Biochemist: A lone tryptophan sits in a loop at this site on a LuxR C-terminal-related transcriptional regulator from Hyphomicrobiales.

The target sequence is: MRHLRQMLRLAASGTSSREIAVVLGIARSTVQDNLQRAAAVGLNWPLPGDLTDDALESKLFARNGIKQGTRRRV

The starting antibody Fv is: VH: EVQLVQSGAEVKKPGESLKISCKGSGYSFTGSLISWVRQMPGKGLEWMGFIFPGDSETNYAPSFQGQVTISADKSISTAYLQWSSLKASDTAMYYCARRKASFTGKRSVSWGQGTLVTVSS VL: DIQMTQSPSSLSASVGDRVTITCRASQSVFDSLAWYQQKPGKAPKLLIYAADTLQSGVPSRFSGSGSGTDFTLTISSLQPEDFATYYCQQNGPLTYTFGQGTKVEIK

Predicted structure:
């Protein structure tokens, strides 16, 4: 997800999902979903200092996208 | 319960330095956004700046940039506002305010009781 | 720099009146707007955030509306305890800005 880190920073300062959507050029529903995913996996602002953009994306989508009973590849 | 307790009133002379504090309890200090707000006698509220204590990122209103320093000490859950050289025009009530640096959910803002700073010769 | 202008600067009203306060931003702030109440000698209290969302514990006679540049705080039936000064605040990503305030006096 492009701009995940920026989305979380904007939300942390109180910027609305509507404004975030306009600023980042993405759907408001996508903003709301991504913010809920971040909260659900226990992330808070600031993010851990070693959390890369790729790791952040995996954390938000791998946890919610893993089917029950499917062995994790790696 | 969330509480912000500010340091006591100050009477200072122009040119003196000052550092006032805002100590929080009942919440995650590093998961917060702390603002400082000035209110000159008989005047409205002015937002001065905020800090994310978790990573020390600060942002200032243009009129306060370079005039004050906002900082935090995570080990004692305390935010600070400081002047290197006070002016008579710095006479005001100073509030700290805390919000949760969260991504979703209801907003909650807690305020300190205020610190009166009087600068006179 | 975003400026917030409130109208009126002050007003007097009777208990039971409908009171409307407006706030205009110098540029769009979307719905990133809060309303605060401040009574003499007290710290401000958050009433409304995200333009129209009522803060927990705030009476339902308070409501907010608007988006973009024009916002309104409404008190549907003014009560004696609503004597206060009201401030709008834009909550932008980098900086916040208060309006100059509206003093509400009870006749």
């Amino acid at each position: 997800m492009r701009h995940l880190r920026q989305m979380l920073r904007l939300a942390a300062s109180g910027t609305s999902s509507r404004e975030i959507a306009v600023v980042l050029g993405i759907a408001r529903s996508t903003v709301q979903d991504n913010l809920q995913r971040a909260a659900a996996v226990g992330l808070n602002w600031p993010l851990p200092g070693d959390l890369t953009d790729d790791a952040l994306e995996s954390k938000l989508f791998a946890r919610n996208g893993i089917k029950q009973g499917t062995r994790r590849r790696v | 319960e969330v509480q912000l307790v500010q340091s006591g009133a100050e009477v200072k002379k122009p040119g003196e330095s000052l550092k006032i504090s805002c100590k929080g309890s009942g919440y995650s200090f590093t998961g917060s956004l702390i603002s400082w707000v000035r209110q000159m006698p008989g005047k409205g509220l002015e937002w001065m700046g905020f800090i994310f204590p978790g990573d020390s990122e600060t942002n200032y209103a243009p009129s306060f940039q370079g005039q004050v320093t906002i900082s935090a000490d995570k080990s004692i859950s305390t935010a600070y506002l400081q002047w290197s050289s006070l002016k008579a025009s710095d006479t005001a009530m100073y509030y700290c305010a805390r919000r949760k640096a969260s991504f979703t959910g209801k907003r909650s803002v807690s305020w300190g009781q205020g610190t009166l700073v009087t600068v006179s010769s | 720099d975003i400026q917030m202008t409130q109208s009126p600067s002050s007003l007097s009203a009777s208990v039971g009146d409908r009171v409307t306060i407006t706030c205009r931003a110098s540029q769009s702030v979307f719905d990133s707007l809060a309303w605060y109440q401040q009574k003499p000698g007290k710290a401000p209290k958050l009433l409304i955030y995200a333009a129209d969302t009522l803060q927990s514990g705030v009476p339902s006679r308070f409501s907010g509306s608007g988006s973009g540049t024009d916002f309104t705080l409404t008190i549907s039936s003014l009560q004696p305890e609503d004597f206060a000064t009201y401030y709008c605040q834009q909550n932008g990503p980098l900086t916040y800005t208060f309006g100059q305030g509206t003093k509400v006096e009870i006749k």

Structural biologist: Every structure here, and every gain, loss or lack of change, is computed rather than measured. H: and L: mark the antibody's heavy and light chains, each numbered sequentially; target residues have no prefix.

Biochemist: What does H:G31Q/L:P93N do?

Structural biologist: H:Gly31 in CDR-H1 grazes Trp45. L:Pro93 in CDR-L3 rests against Leu10, with backbone hydrogen bonds to Arg9 and Ser13. Predicted affinity increases, and this becomes the working design. The glutamine reaches Asn44, while the asparagine trades proline's contacts for a backbone hydrogen bond to Thr15. Elsewhere, H:Phe50 meets Ser13, H:Asn59 bonds to Arg9 and H:Phe103 touches Ala12. Either substitution could be responsible.

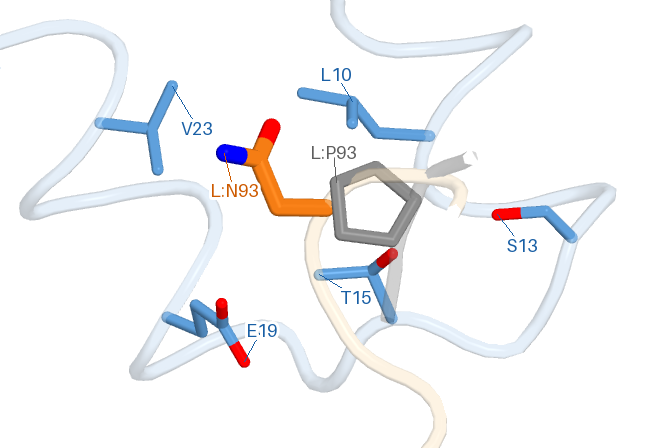
L:P93N near Leu10, Ser13 and Thr15, with the old side chain gray, the new one orange and target residues blue. Each close-up shows one of several predicted models, with close polar atoms joined by dashes; the text counts only contacts that most of the models share.

Biochemist: And L:V29H, in CDR-L1?

Structural biologist: The valine only brushes Glu19. Predicted affinity stays about level, so the working design keeps valine. Histidine merely skims Arg18 and Glu19. L:Ser32 gains a hydrogen bond to the Gly14 backbone, but H:Arg107 loses its own, H:Asn59 releases Arg9 and H:Thr104 leaves Gln36. The position seems peripheral.

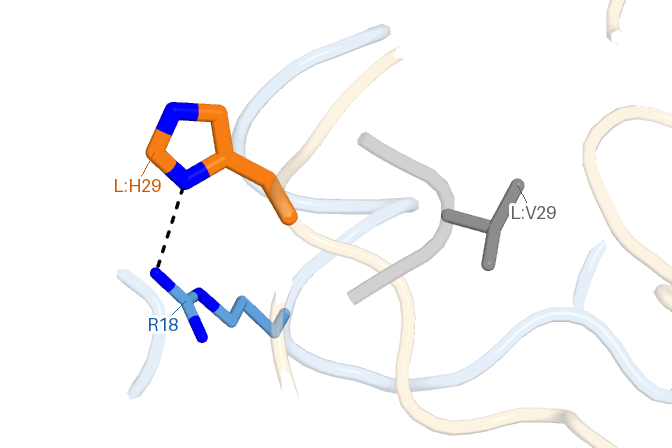
L:V29H beside Arg18, with the old binder overlaid on the new pose.

Biochemist: What about H:R99M/L:F30Y?

Structural biologist: H:Arg99 in CDR-H3 hardly reaches Ala12, Ser13 and Gly14, while L:Phe30 in CDR-L1 lies against Glu19 and Val22. This design is more likely to bind, by the model, and both substitutions carry forward. Methionine settles against Ser13, and tyrosine keeps phenylalanine's partners. H:Lys100 now hydrogen-bonds to Asn44, H:Ala101 meets Ala12, H:Phe103 exchanges Ala12 for Ala39, and H:Thr104 loses Leu35 and Gln36. Methionine may suit that uncharged patch better, though this pair cannot establish it.

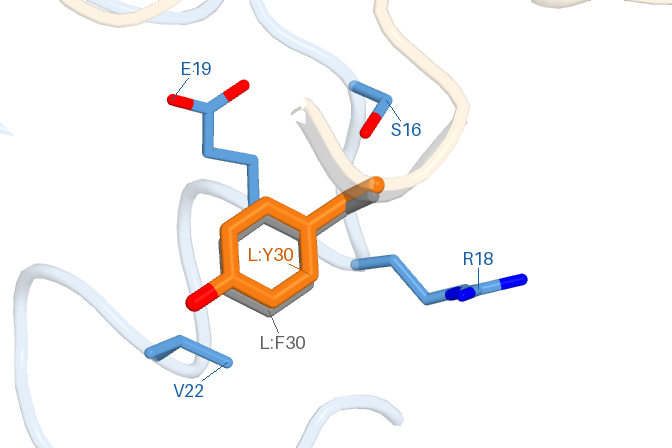
L:F30Y with Ser16, Arg18, Glu19 and Val22.

Biochemist: How does H:F103I/L:N93F fare?

Structural biologist: H:Phe103 in CDR-H3 occupies a largely hydrophobic pocket formed by Leu8, Ala11, Leu35, Ala38, Ala39, Leu43 and Asn44. L:Asn93 has its backbone bond to Thr15. Predicted affinity decreases sharply, and neither substitution is kept. The antibody has no reliable placement, so I cannot describe new contacts. Isoleucine may fill the pocket poorly, but the bulkier light-chain residue could also interfere.

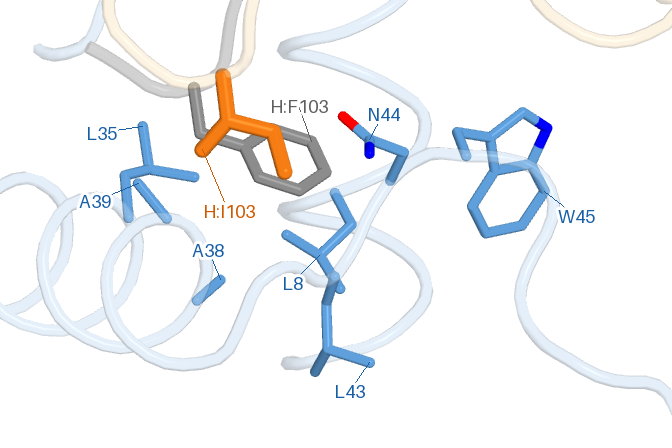
H:F103I among Leu8, Leu35, Ala38, Leu43 and Trp45.

Biochemist: What happens with H:Q31A?

Structural biologist: The glutamine lies against Asn44 and hydrogen-bonds to it. With alanine, the design is less likely to bind, by the model, so glutamine stays. Alanine just grazes Trp45, as glycine did. Reaching Asn44 apparently takes a longer side chain, and an amide can pair with its amide.

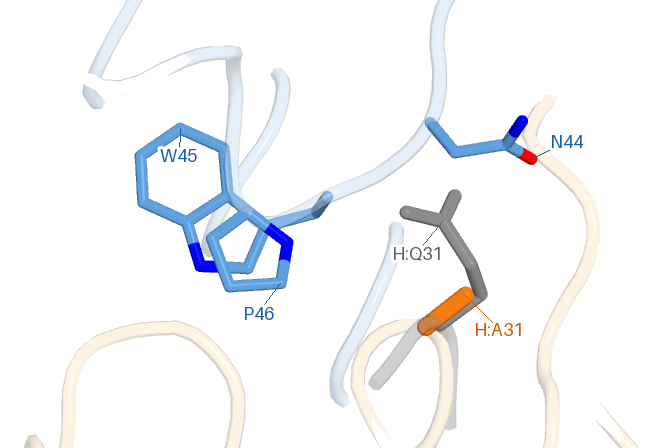
H:Q31A beside Asn44, Trp45 and Pro46.

Biochemist: And H:F103T/H:R107W, both in CDR-H3?

Structural biologist: The phenylalanine fills its pocket, and H:Arg107 touches Gly14, hydrogen-bonding to its backbone. There is a large decrease in predicted affinity, and the working design stands. No trustworthy pose emerges. Threonine probably leaves a cavity and tryptophan may lose the backbone bond, but their effects cannot be separated.

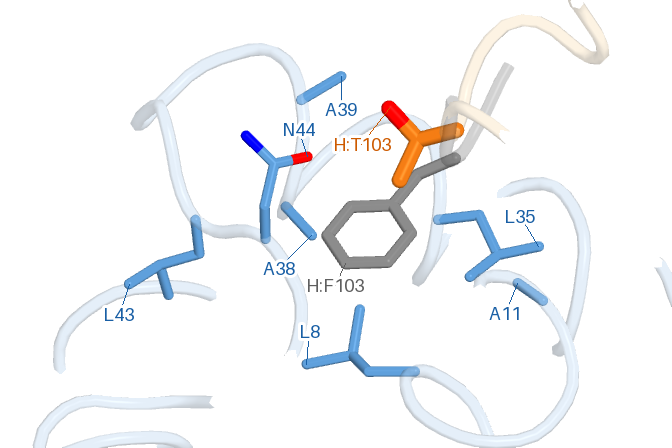
H:F103T with Leu8, Ala11, Leu35 and Leu43.

Biochemist: What does L:L94V do?

Structural biologist: This CDR-L3 leucine leans on Arg9 and Leu10. Predicted affinity decreases, so leucine remains. Valine makes no lasting target contact, although H:Phe52 picks up Arg9. Being one carbon shorter, it probably cannot reach that helix.

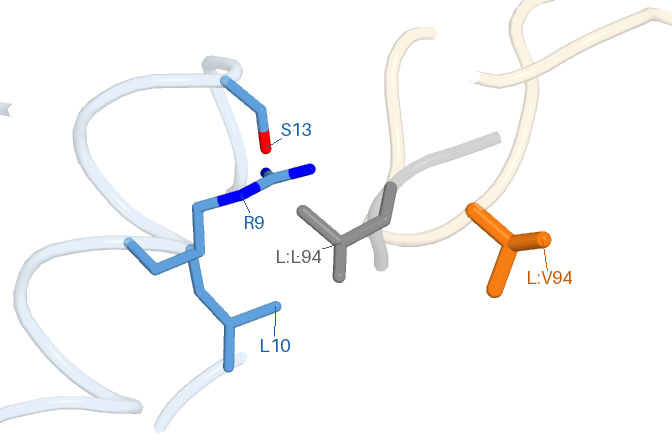
L:L94V near Arg9, Leu10 and Ser13.

Biochemist: How about H:T104L?

Structural biologist: The threonine, next to the pocket phenylalanine, scarcely meets Ala39. By the model, the design is more likely to bind, and leucine joins the working design. It lies against Gln36 and Ala39, so a longer, nonpolar side chain plausibly covers more of the pocket's rim.

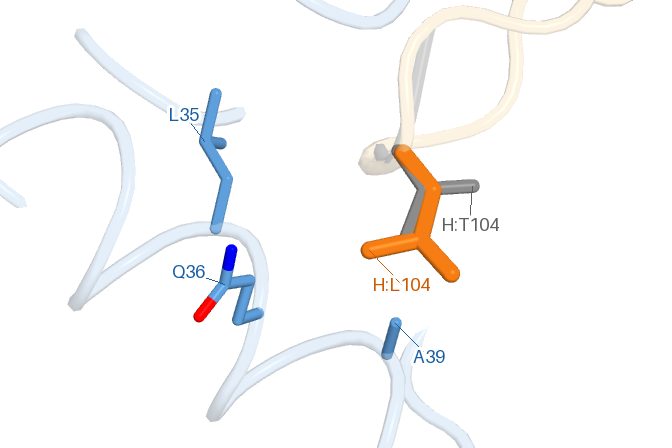
H:T104L beside Leu35, Gln36 and Ala39.

Biochemist: And H:A101V, in the same loop?

Structural biologist: Alanine contacts Ala12. Predicted affinity increases, and valine is carried forward. It keeps Ala12 and adds Gly14. Those small target residues probably leave room that the extra methyl groups fill.

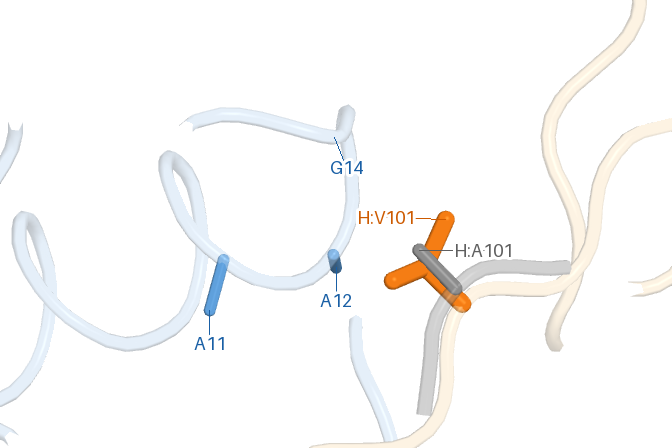
H:A101V with Ala11, Ala12 and Gly14.

Biochemist: What comes of H:F52Y/H:F103N?

Structural biologist: H:Phe52 in CDR-H2 covers Ala12, Ser13, Trp45 and Pro46. H:Phe103 now touches Leu8, Leu35, Ala38, Ala39, Leu43, Asn44 and Trp45. The design is far less likely to bind, by the model, and is set aside. Its pose is too uncertain to interpret. A small polar amide seems ill suited to the pocket, though the new hydroxyl in CDR-H2 may contribute.

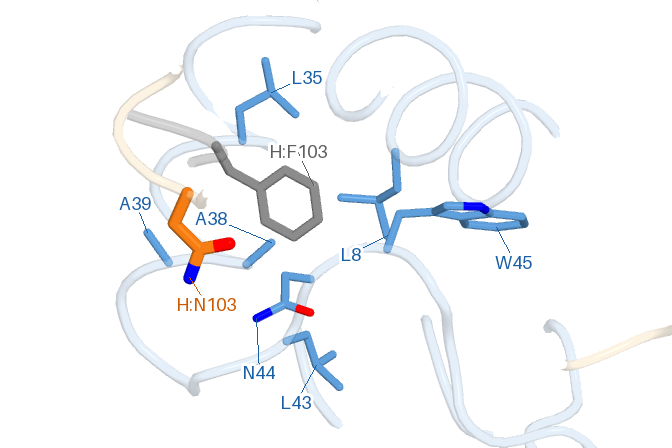
H:F103N among Leu8, Leu35, Leu43 and Trp45.

Biochemist: What about H:F103R alone?

Structural biologist: It replaces the same ring between the pocket's leucines. Predicted affinity decreases steeply, so phenylalanine stays. No dependable complex is predicted, and here a single substitution is responsible. Burying a charge among nonpolar side chains is probably costly.

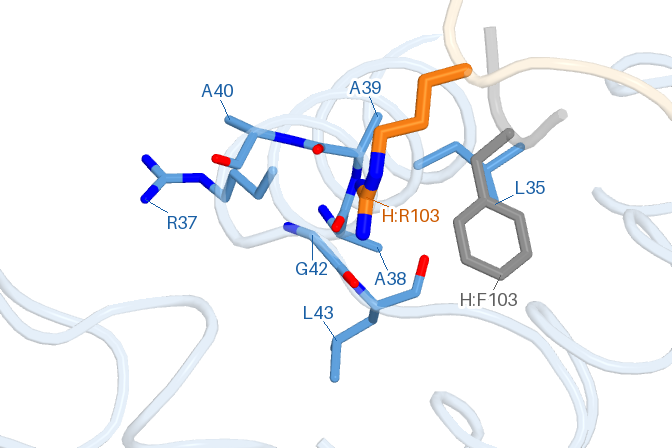
H:F103R overlaid on the earlier design's pose, near Leu35, Arg37, Ala39 and Leu43.

Biochemist: And H:F103Y?

Structural biologist: Tyrosine retains the ring that contacts those leucines and Trp45, adding a hydroxyl. The model makes this design much less likely to bind, and it is dropped. Without a credible pose I can only infer that the pocket lacks room or a hydrogen-bond partner for the hydroxyl.

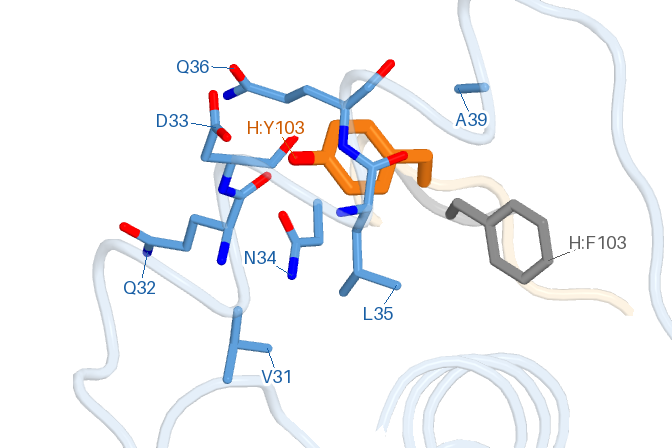
H:F103Y overlaid on the earlier design's pose, near Gln32, Leu35, Gln36 and Ala39.

Biochemist: How does H:M99S/L:D31L turn out?

Structural biologist: H:Met99 rests on Ser13, and L:Asp31 in CDR-L1 hydrogen-bonds to Ser16. Predicted affinity decreases greatly, and neither substitution is adopted. The antibody's placement is unresolved. Serine may sacrifice packing, and leucine's side chain cannot hydrogen-bond; either loss could matter.

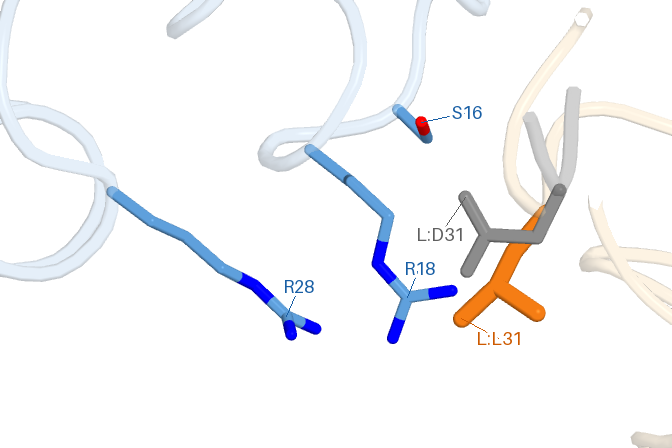
L:D31L overlaid on the earlier design's pose, with Ser16, Arg18 and Arg28.

Biochemist: What does the reversion L:Y30F show?

Structural biologist: Tyrosine lies across Arg18, Glu19 and Val22. Predicted affinity is essentially unchanged, and the working design retains tyrosine. Phenylalanine touches the same residues, so the hydroxyl looks dispensable. That suggests H:R99M supplied the earlier paired gain, although the background has since changed.

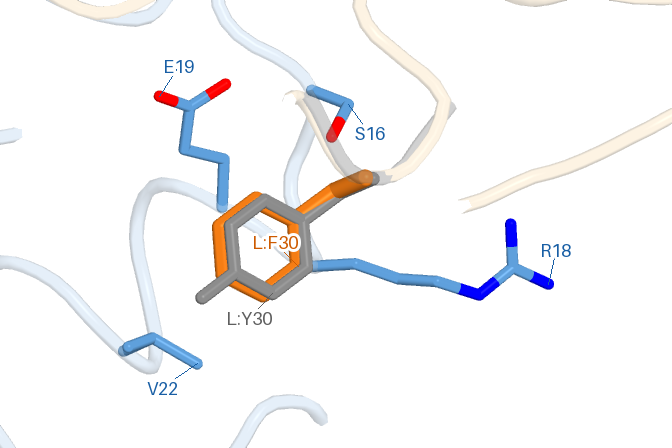
L:Y30F beside Ser16, Arg18, Glu19 and Val22.

Biochemist: And H:F103G?

Structural biologist: That removes the side chain spanning the pocket from Leu8 to Trp45. The design is far less likely to bind, by the model, so phenylalanine remains. There is no convincing pose. An empty pocket is the likely reason, perhaps together with a more flexible loop.

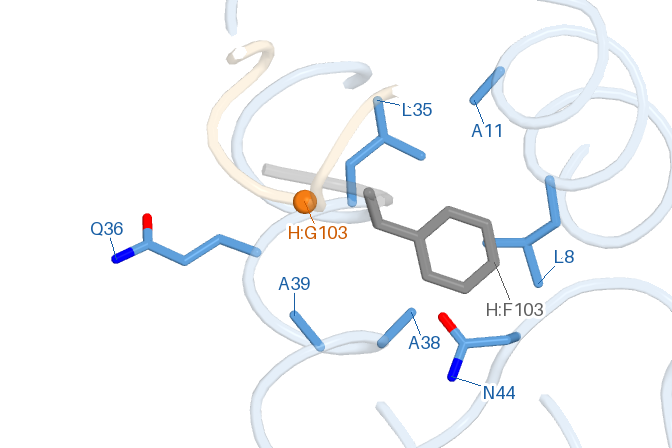
H:F103G with Leu8, Ala11, Leu35 and Ala38.

Biochemist: What happens with H:D55N/L:D31L?

Structural biologist: H:Asp55 in CDR-H2 sits against Pro46, and L:Asp31 bonds to Ser16. Predicted affinity decreases sharply, and both aspartates stay. Asparagine preserves the Pro46 contact, whereas leucine only brushes Ser16. I suspect the lost hydrogen bond, and perhaps the lost negative charge near Arg18, but L:D31L never appears alone.

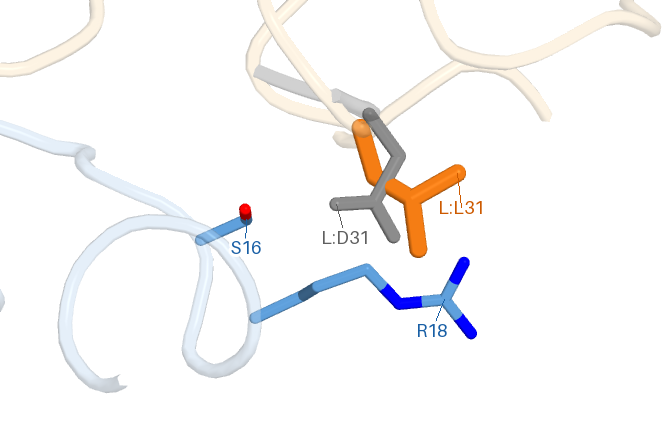
L:D31L beside Ser16 and Arg18.

Biochemist: Which design is best overall?

Structural biologist: The working design, carrying H:G31Q/H:R99M/H:A101V/H:T104L/L:F30Y/L:P93N. By the model, it is far more likely to bind than the starting antibody, and its interface is confidently predicted.

Its sequence is: VH: EVQLVQSGAEVKKPGESLKISCKGSGYSFTQSLISWVRQMPGKGLEWMGFIFPGDSETNYAPSFQGQVTISADKSISTAYLQWSSLKASDTAMYYCARMKVSFLGKRSVSWGQGTLVTVSS VL: DIQMTQSPSSLSASVGDRVTITCRASQSVYDSLAWYQQKPGKAPKLLIYAADTLQSGVPSRFSGSGSGTDFTLTISSLQPEDFATYYCQQNGNLTYTFGQGTKVEIK

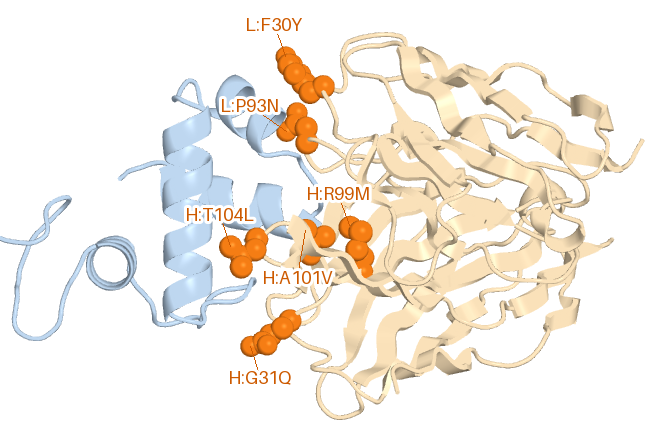
The whole final complex, with the target pale blue, the binder pale orange and side chains that differ from the start as orange spheres.

Biochemist: So what does this target want from a binder?

Structural biologist: Above all, the predictions favor H:Phe103 in the pocket lined by Leu8, Leu35, Leu43 and Trp45. Around it, they favor nonpolar side chains with enough reach: H:Val101 at Ala12 and Gly14, H:Leu104 at Gln36 and Ala39, L:Leu94 at Arg9 and Leu10, and probably H:Met99 at Ser13. Either phenylalanine or tyrosine serves at L:30.

For polar contacts, they favor H:Gln31 beside Asn44 and probably L:Asp31 at Ser16. The modelled interface also retains the H:Glu57 salt bridge to Arg9, H:Phe52 against Trp45 and the H:Arg107 bond to Gly14, though no design isolates their value.

The predictions argue against shortening H:Gln31 or L:Leu94 and, less certainly, against making L:Asp31 hydrophobic. Most strongly, they argue against removing the H:Phe103 ring, replacing it with a charged side chain or even adding a hydroxyl to it.